Researcher: The target is the anti-sigma factor antagonist from an Oscillospiraceae bacterium.

Target sequence: MIKNEYRFEAKKRDWLLLVRLFGEIDHHSAAYLREELDKLILKERPKRLVLDLSCIEFMDSAGLGLLLGRLRLMRDIGGVMALTRPNKGILKILRLSGMERFMEIDGEQAKGDR

Starting binder: MTEKEQAIAFQLKTLRDYIKWIREDIAKAKADPGNFKKYAAGALHTHNYMELLLEVAPEEVLEELKKDVKEVRKEMKEIMAQ

This is the structural model for those sequences.
Amino acid sequence: MIKNEYRFEAKKRDWLLLVRLFGEIDHHSAAYLREELDKLILKERPKRLVLDLSCIEFMDSAGLGLLLGRLRLMRDIGGVMALTRPNKGILKILRLSGMERFMEIDGEQAKGDR
Amino acid sequence: MTEKEQAIAFQLKTLRDYIKWIREDIAKAKADPGNFKKYAAGALHTHNYMELLLEVAPEEVLEELKKDVKEVRKEMKEIMAQ
């Protein structure tokens, strides 16, 4: 019996890749998710990647790393990244980390450093 | 605690986690040559996370971590030259 299995669901529509993440992301599971997500992104090469966080209940430094890594990959292939549907706790983490300076969250456009 | 103070505290904790993980992966890479590629790649991924966050970090965070960041950058450069 395997517990805390991480999974995602993905849907490609034209130039959009929508990925819904499930569960908790820690330092160990982030490595697995990183590898699988990178394979998918490089296969589909979308113009826009949207990570749906509605099924993510907790996120720490490892979860932020997963987001930052996908951001860098999307920049490398000339696309953009956005986040959607973080719960209240996750949204606070995203704001405290400065992630909104890098990407759109729930339709709010990224803010650059001035 | 203000929102600014909360953000500084959170960013310090996050960056300290990354620095710790980078150093751990570098140590593992040195201690286990058979898995060098695996551990060096892990360190590089986390190093990239650190560098991205540093681009937007407030001055308070940059000043607090200045020594650790300098040391980790040096360690990363050395292991990548191998």
């Amino acid at each position: 019996m395997i517990k805390n299995e991480y999974r995602f669901e993905a849907k490609k529509r034209d130039w959009l890749l929508l990925v819904r993440l499930f569960g908790e992301i820690d330092h160990h599971s982030a490595a697995y998710l990183r590898e699988e997500l990178d394979k998918l992104i490089l296969k589909e090469r979308p113009k826009r990647l949207v990570l749906d966080l509605s099924c993510i209940e907790f996120m720490d430094s490892a979860g932020l790393g997963l987001l930052l890594g996908r951001l860098r990959l999307m920049r490398d292939i000339g696309g953009v990244m956005a986040l959607t549907r973080p719960n209240k706790g996750i949204l606070k983490i995203l704001r405290l980390s400065g992630m909104e300076r890098f990407m759109e969250i729930d339709g709010e456009q990224a803010k650059g450093d001035r | 605690m203000t929102e600014k103070e909360q953000a500084i505290a959170f960013q310090l904790k996050t960056l300290r986690d990354y620095i710790k993980w980078i150093r751990e992966d570098i140590a593992k890479a040195k201690a286990d040559p058979g898995n060098f590629k695996k551990y060096a790649a892990g360190a590089l991924h986390t190093h990239n996370y650190m560098e991205l966050l540093l681009e937007v970090a407030p001055e308070e965070v940059l000043e607090e971590l200045k020594k650790d960041v300098k040391e980790v950058r040096k360690e990363m450069k050395e292991i990548m030259a191998q």

Modeller: Every structure and outcome here is a computed prediction, not a laboratory measurement.

Researcher: The first mutant changes the binder's T to H at position 14, W to H at 21 and V to Q at 56. Should it bind worse than the starting design?

Modeller: Yes, far worse, by prediction. Originally T14 and W21 rest against the target's S61, W21 also meets H27 and A62, and V56 lies against R101 and F102. The mutant has no reliable placement, perhaps because it gives up nonpolar surface on both binder helices.

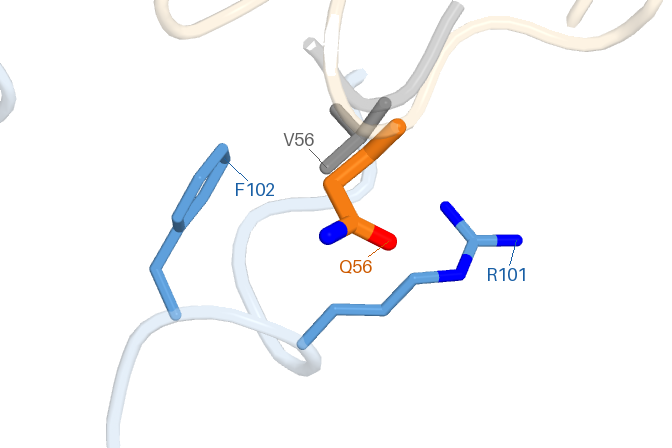
V to Q at position 56 beside the target's R101 and F102, with the old side chain gray, the new one orange and target residues blue. In every panel, a dashed line is a polar contact in that particular model; the text follows the consensus of the predictions, so the two can differ.

Researcher: Does E to D at position 3, with H to W at 45 and L to D at 53, enhance affinity, reduce it or neither?

Modeller: It sharply reduces predicted affinity, and no dependable pose emerges. E3 only grazes the target's L96, while H45 meets R34 and L53 meets L68. Putting a charge against that leucine is a plausible cost.

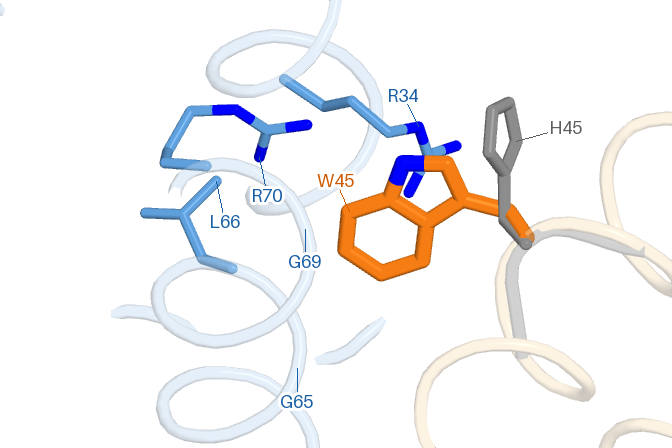
H to W at position 45, laid onto the earlier pose, near the target's R34, G69 and R70.

Researcher: Should H to W at position 45 with Y to L at 49 leave binding intact?

Modeller: No, predicted binding becomes much worse. W45 keeps contact with the target's R34 and adds G69. L49 still covers G65 and L68 but lacks tyrosine's hydrogen bond to R34. Tryptophan may be too bulky here, though the two changes aren't separated.

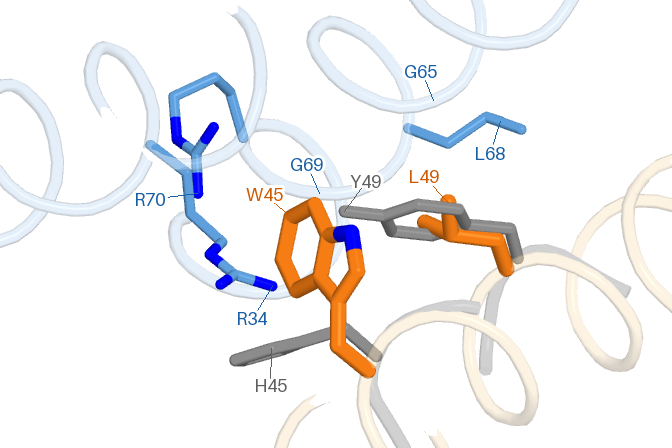
Y to L at position 49 and H to W at 45, with the target's R34, G65 and L68.

Researcher: Claim: D to T at position 17, E to V at 55 and V to F at 56 make a better binder. Agree?

Modeller: Disagree; it is predicted to bind far worse, with its position unresolved. D17 originally hydrogen-bonds to the target's S61, E55 skims F102, and V56 sits against R101 and F102. Disturbing that bond or crowding position 56 could be responsible.

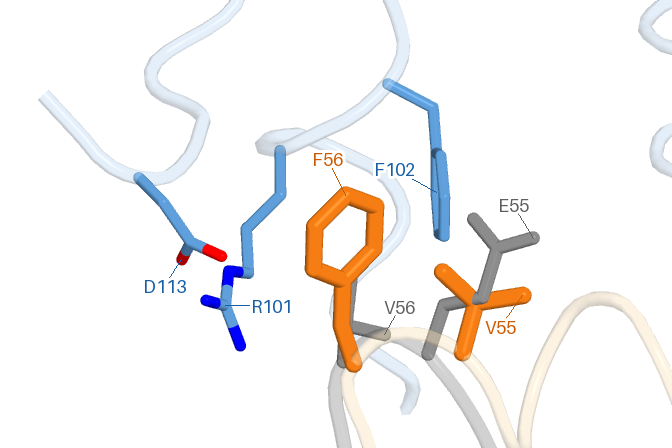
V to F at position 56 and E to V at 55, near the target's R101 and F102.

Researcher: Would H to Y at position 45 and E to I at 55 loosen the binder's hold?

Modeller: Yes, the modelled hold loosens greatly. Y45 meets the target's R34 as histidine did, and I55 makes fuller contact with F102, while the binder's L53 leaves L68. These modest shifts don't explain so large a drop.

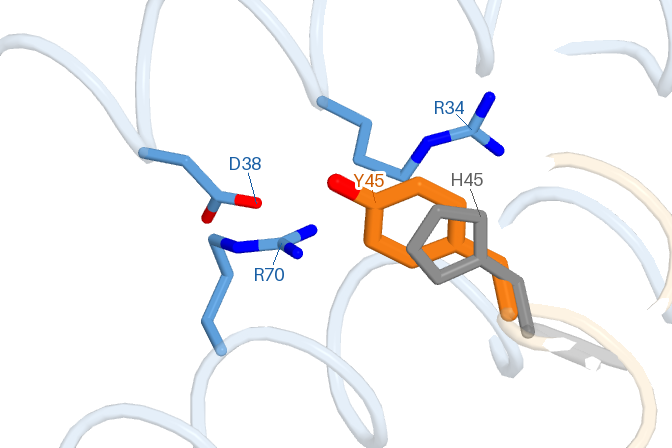
H to Y at position 45, with the target's R34, D38 and R70.

Researcher: What affinity change is expected from Q to I at position 11 and L to Q at 52?

Modeller: None to speak of is predicted. I11 still touches the target's S97 but loses the hydrogen bond to L96's backbone. Q52 gives up F102 and gains a hydrogen bond to L68's backbone, which may compensate. The starting design remains the best design so far.

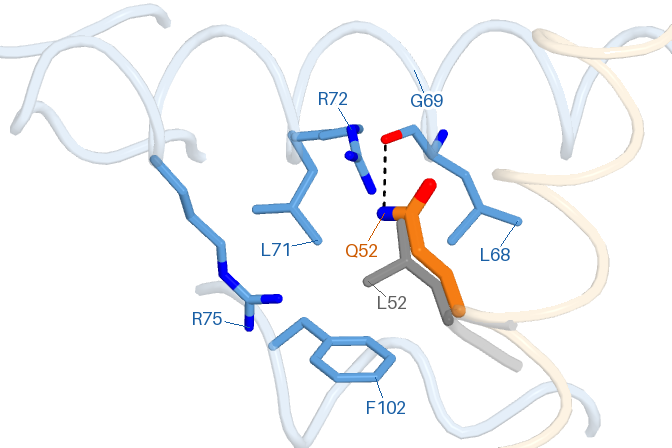
L to Q at position 52, near the target's L68, R72 and F102.

Researcher: Should F to V at position 10, Y to A at 18 and N to P at 48 bind worse?

Modeller: Yes, the prediction is far worse, with no trustworthy pose. F10 originally covers the target's L64, I93, L96 and S97, Y18 hydrogen-bonds to the backbone of S61 and G65, and N48 bonds to R72. Removing both rings while putting proline into a helix may be too much together.

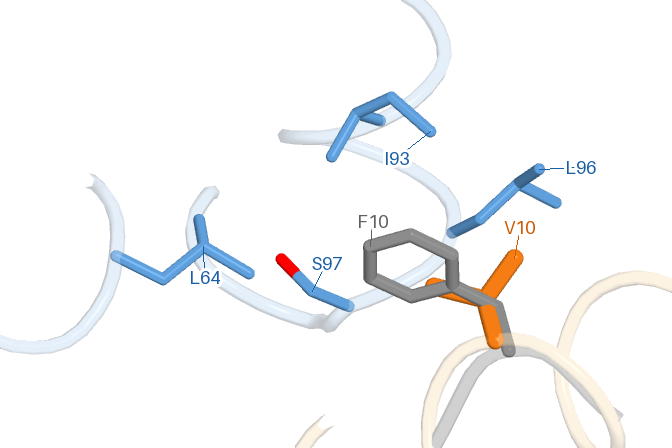
F to V at position 10, with the target's L64, I93, L96 and S97.

Researcher: How would you categorise Q to E at position 11 with D to S at 17?

Modeller: As strongly affinity-reducing in the prediction, which cannot place the binder with confidence. Glutamate cannot donate Q11's hydrogen bond to the target's L96 backbone, and serine may not reproduce D17's bond to S61. The earlier I11 mutant managed without the first bond, so I suspect the new charge or the loss of D17.

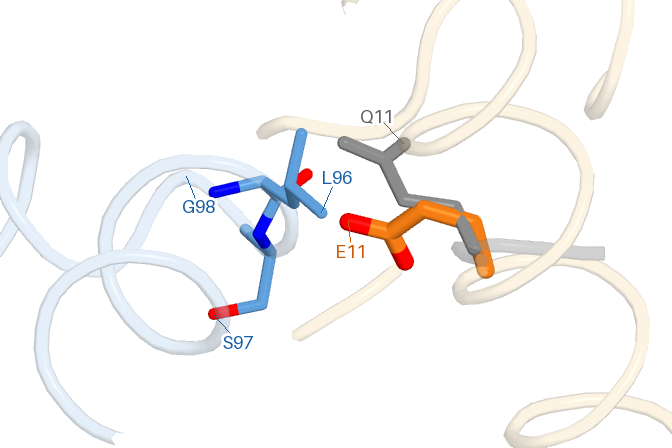
Q to E at position 11, beside the target's L96, S97 and G98.

Researcher: Should Y to F at position 18 and L to P at 53 preserve binding or alter it?

Modeller: They alter predicted binding for the better, making this the best design so far. F18 loses tyrosine's backbone hydrogen bonds but lies against the target's S61, G65 and L68. Glycine leaves the helix surface exposed, which may suit a nonpolar ring. P53 keeps the L68 contact, while the binder's N48 loses its bond to R72.

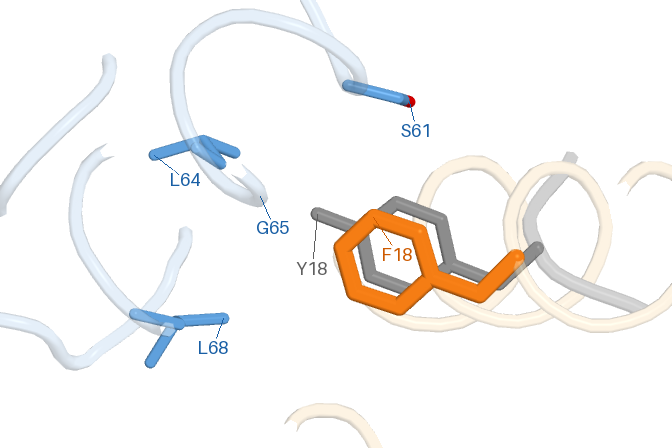
Y to F at position 18, with the target's S61, G65 and L68.

Researcher: Claim: adding H to D at position 45, Y to A at 49 and P to F at 53 improves on that. Agree?

Modeller: Agree, it is predicted to bind better, and all three carry forward. D45 gives up histidine's hydrogen bond to the target's R34 but forms a salt bridge with R70, despite the like charge of D38 nearby. A49 retains G65 and L68, and F53 reaches S97 as well as L68. The binder's F18 gains L64, and N48 regains R72. Charge pairing and a better fit may both contribute.

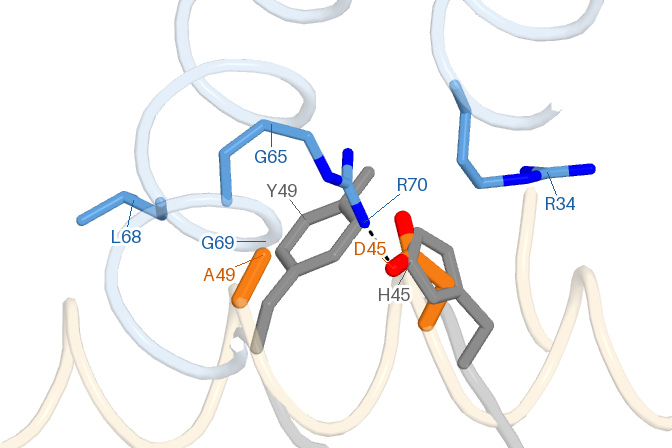
H to D at position 45 and Y to A at 49, with the target's R34, G65, L68 and R70.

Researcher: Would W to E at position 21 and D to H at 45 weaken the grip?

Modeller: Yes, the computed grip weakens. E21 hydrogen-bonds to the target's S61 but loses tryptophan's broad contact with H27, S61 and A62. H45 still touches R34, without the salt bridge to R70. Either loss could matter.

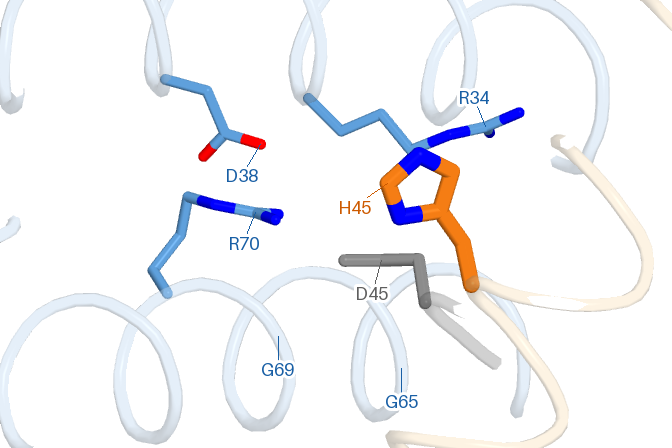
D to H at position 45, near the target's R34, D38 and R70.

Researcher: What happens to affinity with G to A at position 42, A to R at 49 and F to L at 53?

Modeller: A large decrease is expected. R49 hydrogen-bonds to the target's G65 backbone but brings positive charge close to R34, probably a repulsion. L53 only brushes L68 and S97, which phenylalanine covered, and A42 loses glycine's faint contact with R34.

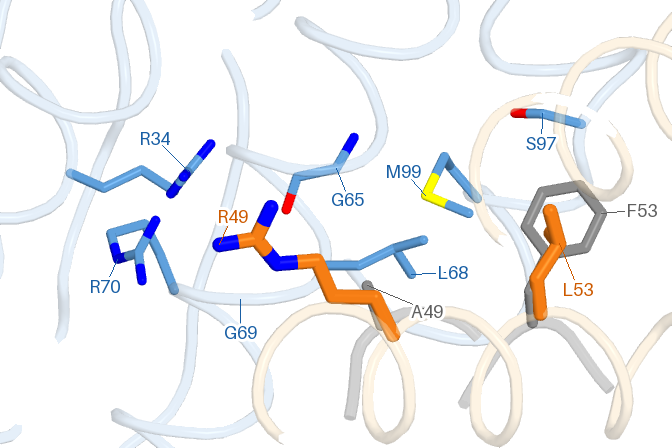
A to R at position 49 and F to L at 53, with the target's R34, G65, L68 and S97.

Researcher: Should F to I at position 10, F to H at 18 and N to Q at 48 fall short of the best design so far?

Modeller: No, predicted binding is about the same, so they aren't kept. I10 retains the target's L96 and S97 but loses L64 and I93, H18 keeps only S61, and Q48 touches R72 without the hydrogen bond. New contacts from the binder's Q6 and A7 to L96, and Q11 to S97, may offset this.

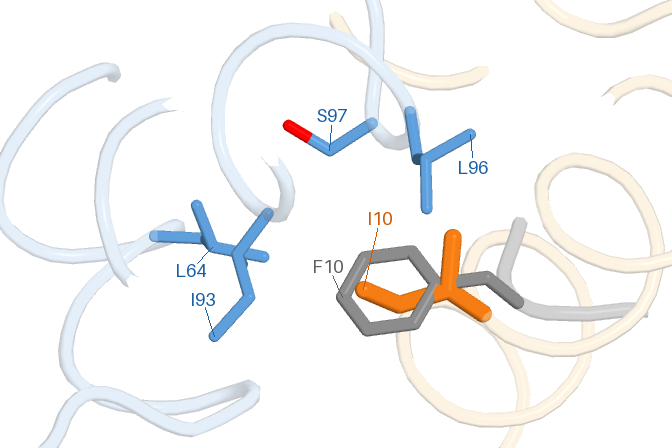
F to I at position 10, with the target's L64, I93, L96 and S97.

Researcher: Is F to L at position 18 with A to N at 49 affinity-enhancing, reducing or neutral?

Modeller: Strongly reducing, as modelled. L18 merely grazes the target's S61, where phenylalanine also covered L64, G65 and L68. N49 adds hydrogen bonds to the backbone of G65 and G69, but the binder's N48 loses its bond to R72. Position 18 may need a flat ring, or 49 may be crowded.

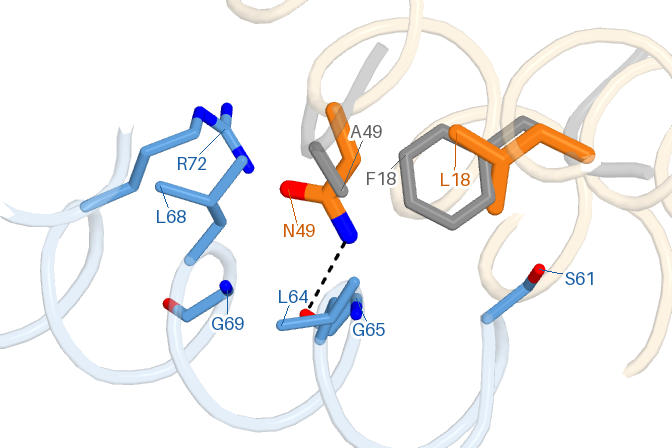
A to N at position 49 and F to L at 18, with the target's S61, G65, L68 and G69.

Researcher: Will binding stay intact if F at position 10, T at 14 and L at 52 all change to V?

Modeller: It is predicted to improve, giving a new best design so far. V10 keeps the target's L96 and S97, while V14 moves from S61 to L64, which positions 10 and 18 no longer touch. V52 keeps L68 and F102 but leaves L71 and R72. The binder's A7 gains L96, and D45 adds a salt bridge with R34. Smaller side chains may let the helices settle better.

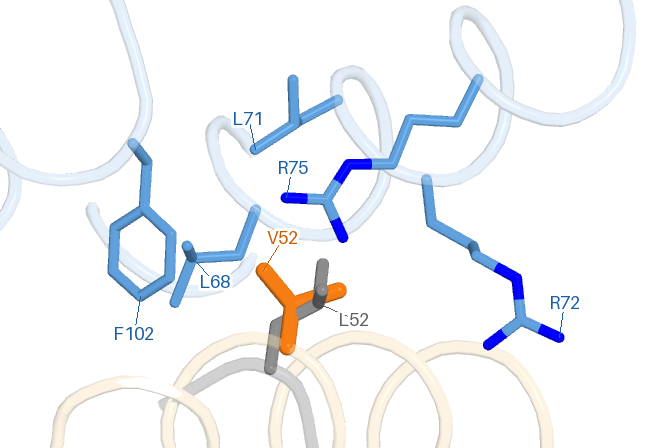
L to V at position 52, near the target's L68, L71, R72 and F102.

Researcher: Claim: V to D at position 14, F to H at 18 and D to K at 45 bind better still. Agree?

Modeller: Disagree; predicted binding is far worse, and the pose is uncertain. Aspartate replaces a nonpolar contact with the target's L64, and lysine puts positive charge where D45 paired with R34 and R70. Those seem likelier causes than replacing F18 over G65 and L68, since an earlier mutant tolerated H18.

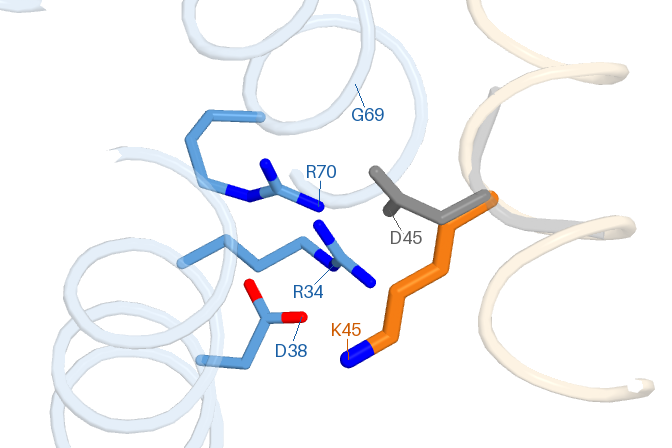
D to K at position 45, laid onto the earlier pose, near the target's R34, D38 and R70.

Researcher: Would A to R at position 7, N to G at 48 and F to A at 53 loosen the hold?

Modeller: No, the predicted hold is essentially unchanged, and they aren't carried forward. R7 keeps the target's L96 and adds a hydrogen bond to R95's backbone. G48 loses the bond to R72, and A53 scarcely reaches L68. Either R7 compensates or those contacts matter little here.

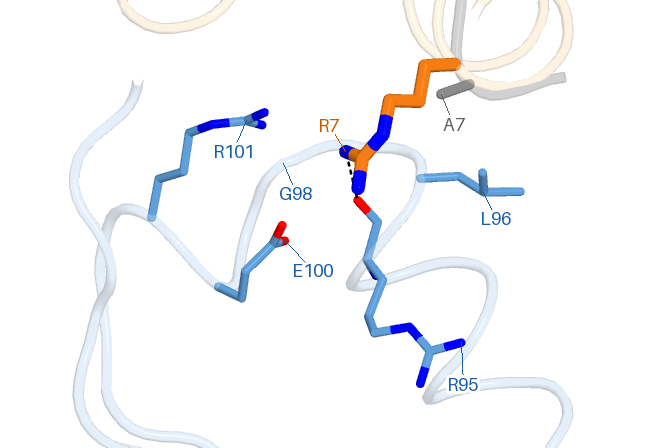
A to R at position 7, beside the target's R95 and L96.

Researcher: What do you expect for affinity from A to S at position 7, A to N at 49 and E to P at 55?

Modeller: A predicted decrease. S7 adds a hydrogen bond to the target's L96 backbone, and N49 bonds to G65, G69 and R72. However, P55 loses the salt bridge with R75 and may distort its helix. The binder's V14 also leaves L64, and D45 swaps R70 for R72.

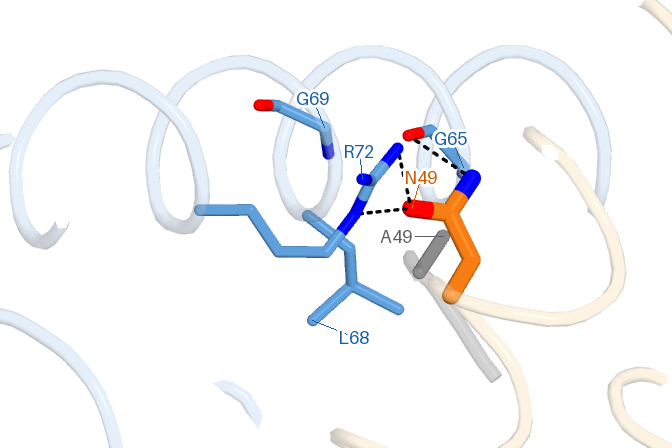
A to N at position 49, with the target's G65, L68, G69 and R72.

Researcher: Should A to W at position 49, F to W at 53 and V to H at 56 bind worse?

Modeller: Yes, far worse in the prediction. W49 hydrogen-bonds to the target's G65 backbone but leaves L68, W53 spreads onto L64, S97 and M99, and H56 keeps valine's contacts. The binder's V14 loses L64 and F18 loses L68, suggesting that the tryptophans displace their neighbours.

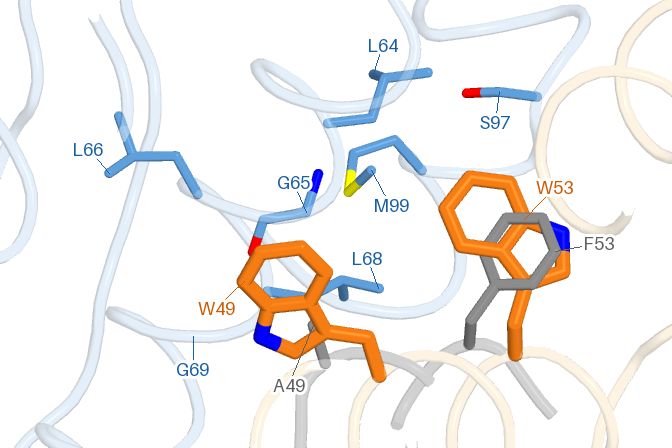
F to W at position 53 and A to W at 49, with the target's L64, G65, L68 and M99.

Researcher: Which design is best overall?

Modeller: The mutant that introduced three valines. It carries V10, V14, F18, D45, A49, V52 and F53, and is predicted to bind far better than the start, with a confidently modelled interface.

Final sequence: MTEKEQAIAVQLKVLRDFIKWIREDIAKAKADPGNFKKYAAGALDTHNAMEVFLEVAPEEVLEELKKDVKEVRKEMKEIMAQ

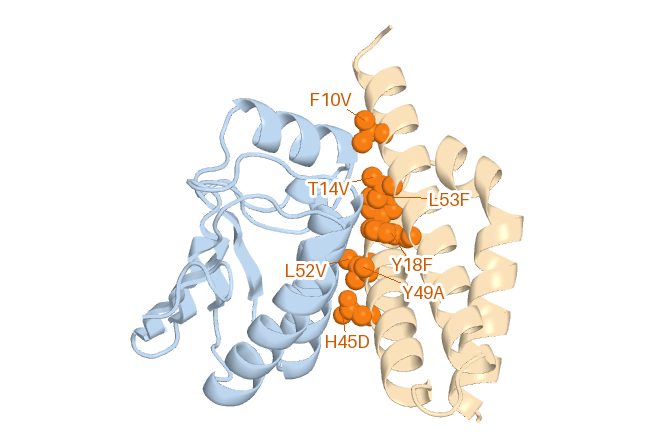
The whole final complex, with the target pale blue, the binder pale orange and side chains that differ from the start as orange spheres.

Researcher: What does this target want from a binder?

Modeller: The predictions favor compact nonpolar side chains at binder positions 10, 14, 52 and 56, against the target's L96, L64, L68 and F102. They favor phenylalanine at 18 over G65 and L68, tryptophan at 21 by H27 and A62, and alanine at 49. Acidic residues suit the target's arginines, with D45 facing R34 and R70, and E55 facing R75. D17 supplies a hydrogen bond to S61, while the bonds from Q11 and N48, and the ring at 53, appear more negotiable.

The predictions argue against positive charge near R34, acids against the leucines, large rings at 45, and enlarging 49 once it is alanine. Extra hydrogen bonds are no guarantee of improvement. Every mutant combines changes, so these preferences are inferences from the combinations.